# Strand and helix contacts in a minibinder for a lipoyl-binding domain

A tryptophan sits on a target loop beside a β-strand whose backbone is open to pairing. This site belongs to a lipoyl-binding domain-containing protein from Bacillaceae, approached here with a 71-residue minibinder. All structures and binding effects are computational estimates that only experiment could confirm.

Target sequence: MTKLELITQEWMSQEIVTSPLYGTIEEVLIGTNQRVDEWEPLFIIKNLNGTFQQITVGISGILSKLNVSKNDQITPGFVMAHIIPDK

Starting binder: SREIRQEQRLEDLDEPIPEEEAENMLEFMAEAMRKAYEEMYGEPFEVEAEVEDLGGGLVWLFSFRFRPVNQ

The predicted pose of the binder on its target:
């Protein structure tokens, strides 16, 4: 396995956290370079219908990139964050 | 073969979400994530996705499996 192949495999291990709905970011509960535990609350989203939803993910790792802030407008599938999983 | 597996939960803090709405969310999420992985890794991806009600329409588990398209 070449050095380039190892780097490529590392990039494919990144997971993305996406919005399931139209709305706004009500709270961001995680920061860049923070440890994420499995099913830890990451975001609270206010849906267009005025209800609130909490987003969590089923992996543990380090939050490597955070693309949203409080009050940002989001749409279904918008990538809110990247996580480098522990395994 | 190579595969990216992801699970995400949506918990409604106020009222139940109908199954049809959760299935629409799944469809939009799956396609957007598939495109994001294609842009991230520079090759086409395919996706298999499902959504499961974990309790009374208040907690939805979204499961995704992404795979590079073999040539």
């Amino acid at each position: 396995m070449t050095k380039l192949e190892l780097i490529t495999q590392e990039w494919m291990s990144q997971e993305i956290v996406t919005s399931p709905l139209y709305g706004t970011i009500e709270e961001v509960l995680i920061g860049t370079n923070q440890r994420v535990d499995e099913w830890e609350p990451l975001f609270i989203i206010k849906n267009l219908n005025g209800t609130f939803q909490q987003i969590t993910v089923g992996i543990s790792g380090i939050l490597s990139k955070l693309n949203v802030s409080k009050n940002d407008q989001i749409t279904p599938g918008f990538v809110m964050a990247h996580i480098i999983p522990d395994k | 073969s190579r595969e990216i597996r992801q699970e995400q939960r949506l918990e409604d803090l106020d009222e139940p979400i109908p199954e049809e709405e959760a299935e629409n969310m799944l469809e939009f999420m799956a396609e957007a994530m598939r495109k994001a992985y294609e842009e991230m890794y520079g090759e086409p991806f395919e996706v298999e996705a499902e959504v499961e009600d974990l309790g009374g329409g208040l907690v939805w588990l979204f499961s995704f499996r992404f795979r590079p398209v073999n040539q």

The binder's first strand pairs with the target between Gln54 and Gly58, beside the tryptophan, Trp39. Its first helix lies across the target's Trp11, Ile16, Pro20 and Pro76. Below, edited residues always belong to the binder and their contact partners to the target. Each design is made from, and compared with, the best design so far.

## The paired strand and its surroundings

The first design combines R9V and F28L. Arg9, in the strand, rests against Trp39 and shares a backbone hydrogen bond with Thr56, while helical Phe28 touches Pro76. The pair is predicted to weaken binding. Both replacements keep these contacts, though binder Tyr41 loses its bond to target Met12. Smaller side chains may cover the surface less well.

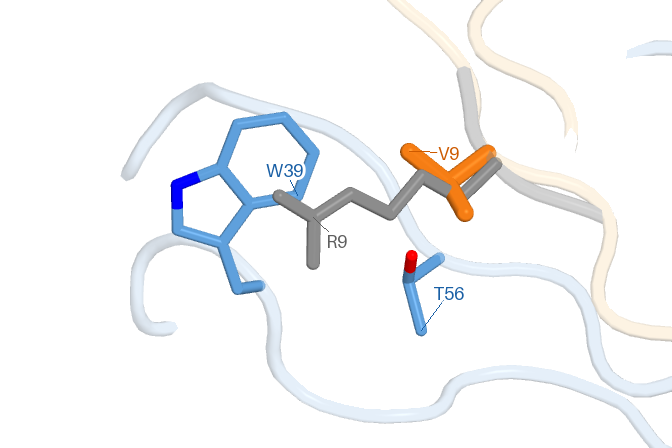
R9V beside target Trp39 and Thr56, with the old side chain gray, the new one orange and target residues blue. Throughout, dashed lines are the polar contacts of just the one model drawn; some don't hold up in repeat predictions, and the text doesn't count them.

D14F replaces a loop aspartate that touches Thr51 and hydrogen-bonds to the Phe52 backbone. The design scores below the start. Phenylalanine finds no stable partner, suggesting that the lost polar contact outweighs a new one between binder Ile4 and target Glu15.

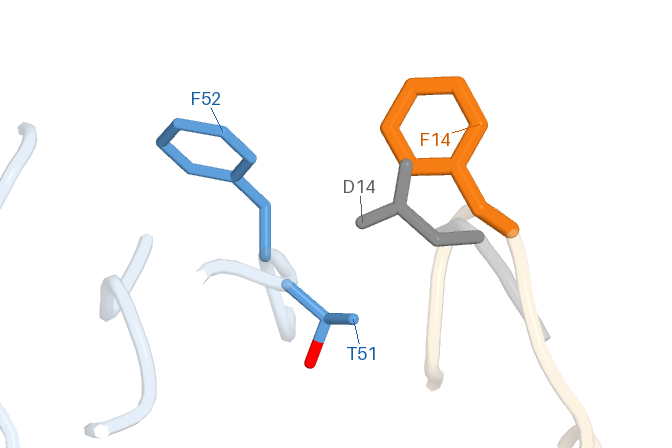
D14F near target Thr51 and Phe52.

R9P puts proline where arginine meets Trp39 and Thr56. Predicted binding weakens sharply, and the binder cannot be placed reliably. Proline lacks an amide hydrogen and constrains the backbone, which probably disrupts strand pairing.

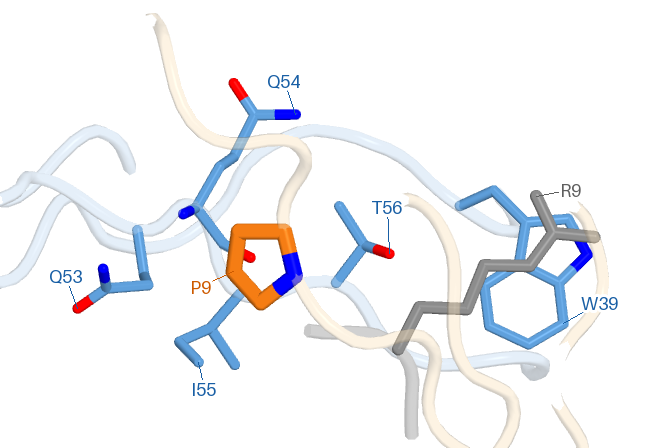
R9P overlaid on the earlier pose, with target Trp39 and Gln53 through Thr56.

E21D shortens a helical glutamate that only grazes Asn47. Predicted binding is essentially unchanged, and the edit is not kept. Aspartate makes no lasting contact, consistent with a peripheral position.

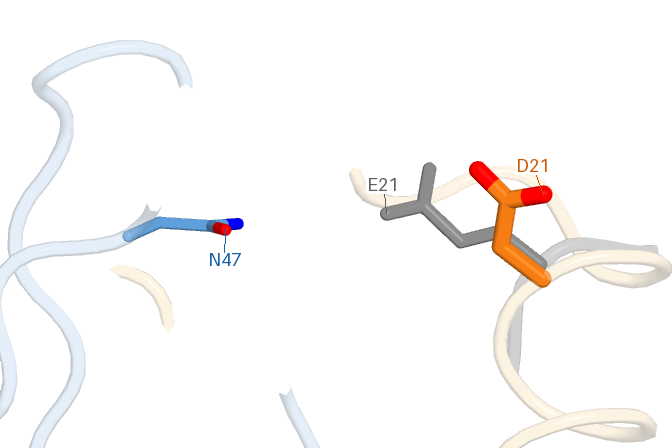
E21D near target Asn47.

Q6L and R9F alter Gln6, which touches Glu15 and bonds to the Ile16 backbone, and the arginine against Trp39. This design scores far below the start. No dependable complex emerges, so the cost of losing each polar side chain cannot be traced.

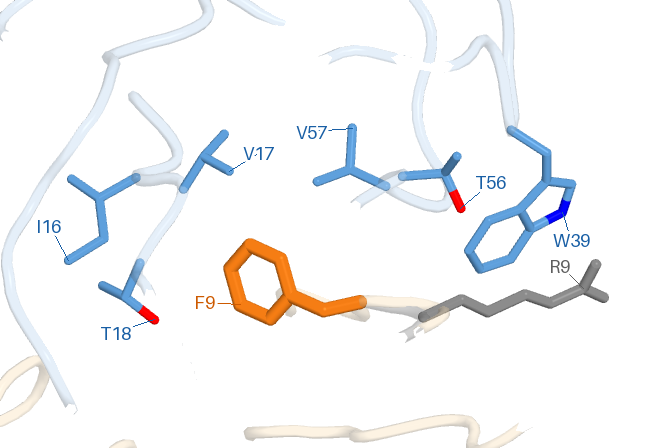
R9F overlaid on the earlier pose, with target residues including Trp39, Thr56 and Val57.

R9Y alone brings a ring to arginine's place beside Trp39 and Thr56. It is predicted to weaken binding. Tyrosine retains both interactions and adds packing against Thr56, so the contacts do not explain the loss.

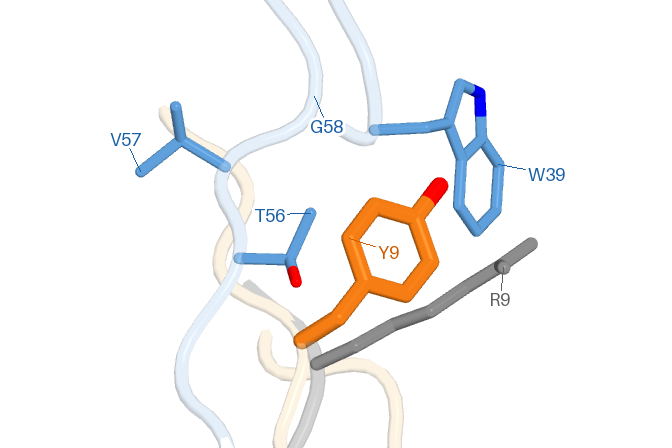
R9Y with target Trp39, Thr56, Val57 and Gly58.

R9Q changes the same neighbour of Trp39, while F45S replaces a second-strand residue with no stable target partner. The design scores about level with the start and is set aside. Gln9 preserves arginine's contacts, Ser45 stays unengaged, and binder Leu13 reaches target Gln54. A flexible polar side chain may therefore suffice at position 9, even without charge.

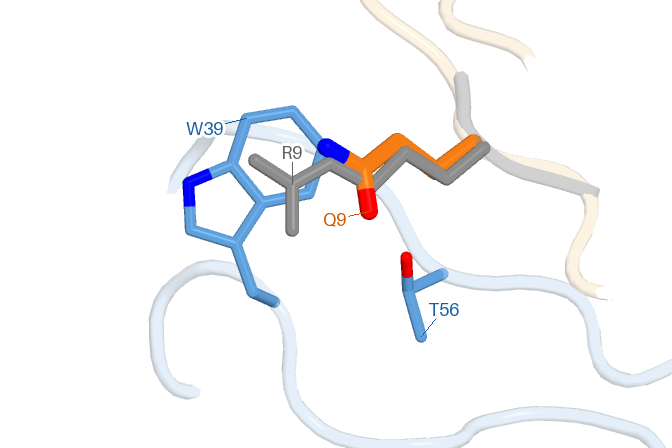
R9Q beside target Trp39 and Thr56.

L10F enlarges a strand leucine nestled among Pro20, Gln53 and Ile55. The result scores below the start. Phenylalanine adds Leu21 to these partners, but binder Tyr41 stops packing against target Met12. The extra bulk may shift the binder's seating.

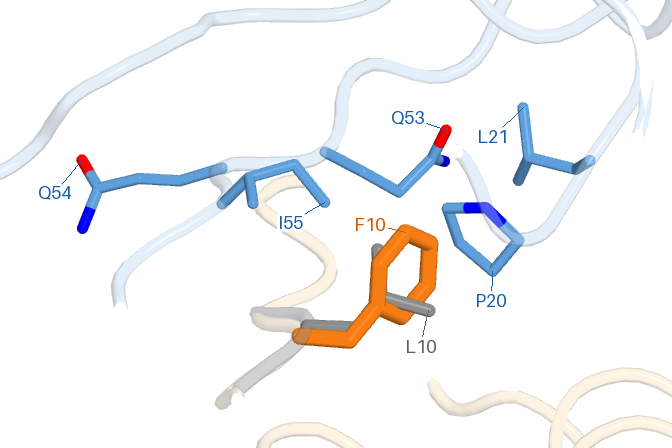
L10F among target Pro20, Leu21 and Gln53 through Ile55.

E7T and E11Y replace glutamates whose backbones pair with Gly58 and Gln54, respectively. Together they are predicted to weaken binding. Pairing survives, and Tyr11 lies against Gln54 and Thr56, yet binder Gln8, Met25 and Tyr41 all lose interactions. The local gain seems to come at the expense of the wider fit.

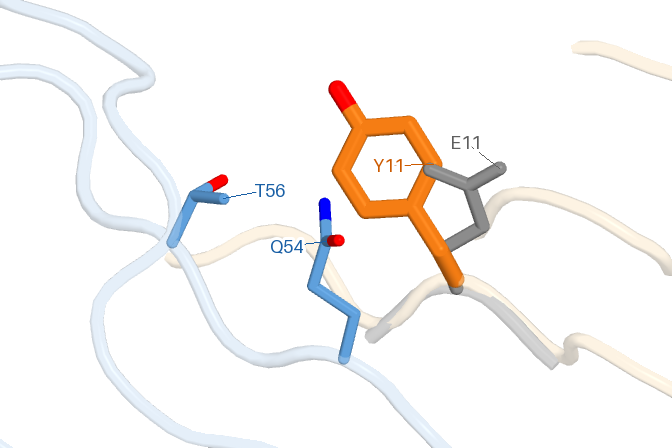
E11Y beside target Gln54 and Thr56.

## The helix face and its neighbours

L10K accompanies M33L, changing the leucine among Pro20, Gln53 and Ile55 and a helical methionine against Ile16 and Thr18. The design falls far below the start, with no reliable bound arrangement. Placing charge in a largely nonpolar niche is a plausible cause, although M33L may contribute.

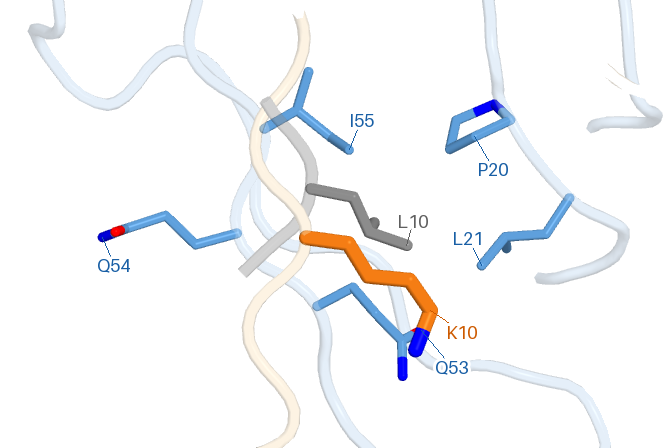
L10K with target Pro20, Leu21 and Gln53 through Ile55.

D14E lengthens the aspartate at Thr51 and Phe52, and A32M enlarges a helical alanine facing Gly77. A large loss of binding is predicted, and the binder's placement becomes uncertain. Methionine may crowd the target loop, or glutamate may overreach the hydrogen bond.

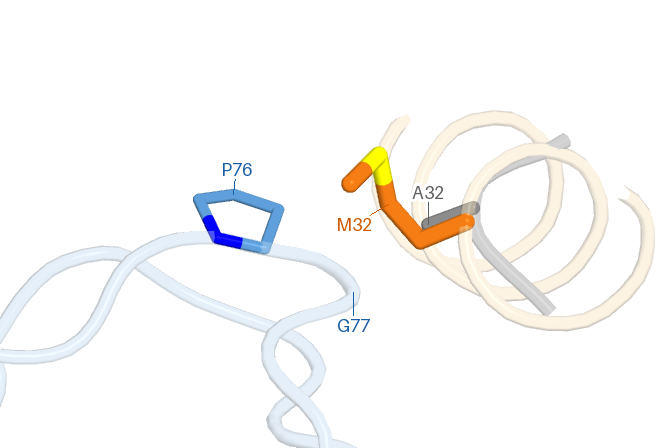
A32M overlaid on the earlier pose, beside target Pro76 and Gly77.

M33K and Y41L change the methionine on Ile16 and Thr18 and a helical tyrosine that touches Trp11 and Met12, bonding to the latter's backbone. The pair is predicted to strengthen binding, and both edits are carried forward. Lys33 keeps the Thr18 contact and hydrogen-bonds to the Ile16 backbone, which binder Gln6 releases. Leu41 retains Trp11, and binder Met40 reaches target Ile16. Lysine plausibly fits because its hydrocarbon stem can pack while its amine donates a hydrogen bond.

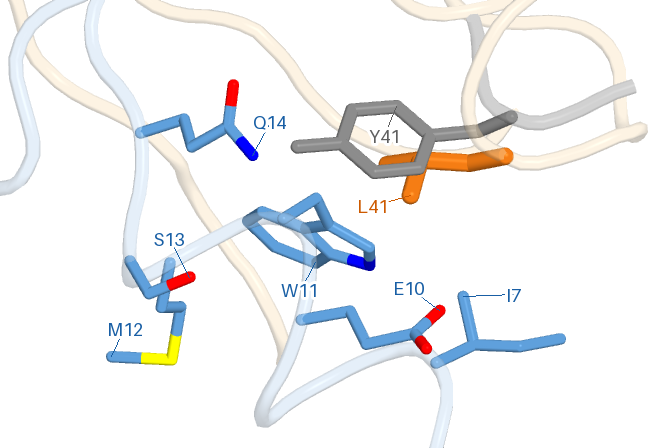
Y41L with target residues including Trp11, Met12 and Gln14.

K33L exchanges that lysine, with its Ile16 bond and Thr18 contact, for leucine. It scores below the best design so far. Leucine packs against both residues but cannot supply the bond, and binder Gln6 and Tyr37 bond to the target's Ile16 backbone instead. This single edit supports a role for lysine's polar tip.

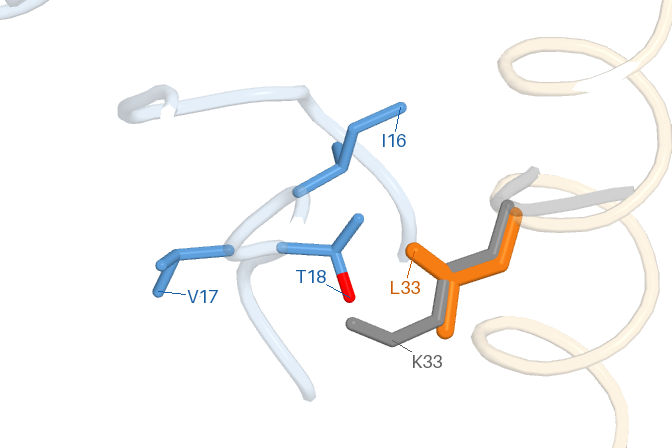
K33L against target Ile16, Val17 and Thr18.

A32G removes the methyl group facing Gly77. Predicted binding strengthens, and the edit is kept. Gly32 only brushes Thr18, Gly77 and Val79, but the backbone of binder Met29 now bonds to target Thr18, and binder Lys33 gains packing against target Ile16. The helix apparently settles closer, offsetting glycine's usual cost to helical stability.

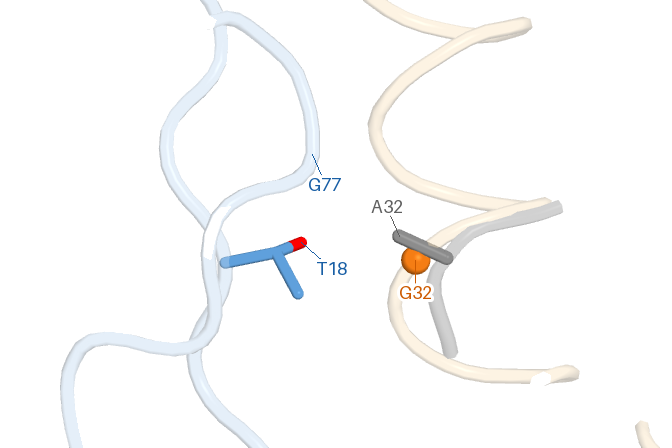
A32G near target Thr18 and Gly77.

## The Gln54 and Ile16 surfaces of the target

E11F changes the glutamate paired with Gln54, while L41Y restores tyrosine where leucine touches Trp11. The combination scores below the best design so far. Phe11 keeps the pairing and touches Thr56, and Tyr41 regains its Met12 backbone bond. These added contacts leave the decline unexplained.

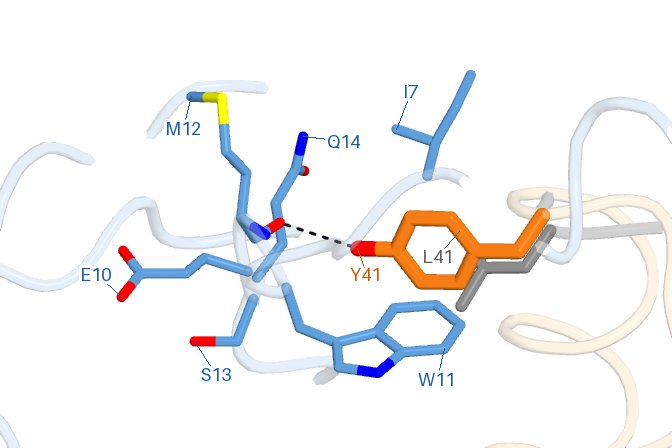
L41Y with target residues including Trp11, Met12 and Gln14.

E7Q and E11I replace Glu7, paired with Gly58 and now touching Trp39, and Glu11, paired with Gln54. This design scores above the best design so far and succeeds it. Gln7 keeps its predecessor's contacts, and Ile11 adds packing against Gln54. Nearby, binder Gln8 trades target Ile55 for Val17. Isoleucine's preference for strands may help, as may the reduced negative charge, but neither edit is isolated.

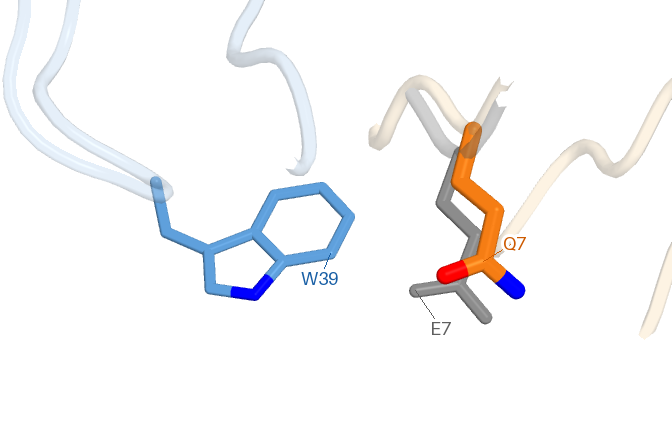
E7Q beside target Trp39.

K33L and L41N replace the lysine on Ile16 and Thr18 and a leucine that by now lacks a stable partner. They are predicted to weaken binding greatly. Leu33 packs without the Ile16 bond, Asn41 merely skims Met12, and binder Met29 loses its bond to target Thr18. Lysine's removal probably contributes, given its earlier effect alone.

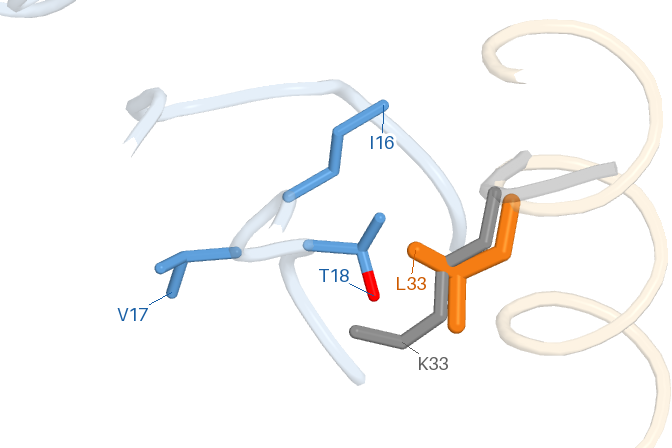
K33L beside target Ile16, Val17 and Thr18.

I11E and K33M restore starting residues where isoleucine meets Gln54 and lysine meets Ile16 and Thr18. The design scores far below the best design so far. Glu11 keeps only its backbone pairing, Met33 touches only Thr18, and the bond from binder Met29 to target Thr18 again disappears. Both strand and helix may be loosened.

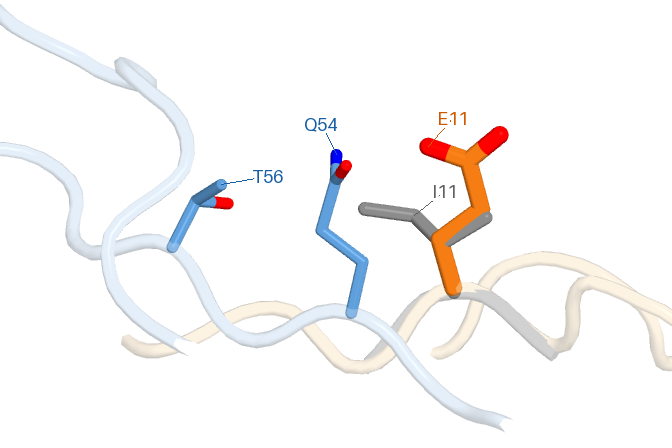
I11E beside target Gln54 and Thr56.

## The whole interface

The best design overall carries E7Q, E11I, A32G, M33K and Y41L. It scores far above the start, and its interface is predicted with confidence.

Final binder: SREIRQQQRLIDLDEPIPEEEAENMLEFMAEGKRKAYEEMLGEPFEVEAEVEDLGGGLVWLFSFRFRPVNQ

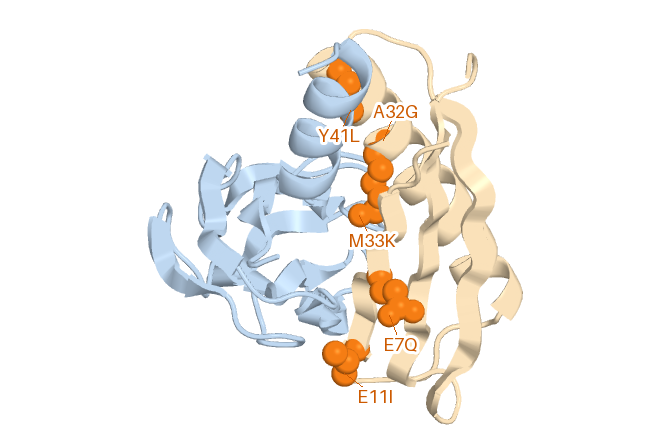
The final complex, with the target pale blue, the binder pale orange and side chains that differ from the start as orange spheres.

The predictions favor a binder whose backbone at positions 7, 9, 11 and 13 pairs with the target's Gly58, Thr56, Gln54 and Phe52. Along this stretch they prefer a flexible polar residue at 9 beside target Trp39, leucine at 10 and a hydrogen-bonding aspartate at 14. Gln7 and Ile11 are supported as a pair. On the binder's helix, they favor glycine at 32 and lysine at 33, which reaches the target's Ile16 backbone. Leu41 has no demonstrated benefit of its own.

The same predictions argue against proline or tyrosine at 9, phenylalanine at 10 or 14, and a purely nonpolar residue at 33. Charge at 10, aromatic rings at 11 and bulk at 32 also look unfavorable, though each appears only alongside another edit. Overall, this target seems to reward a close fit and hydrogen bonds to its backbone more than larger side chains.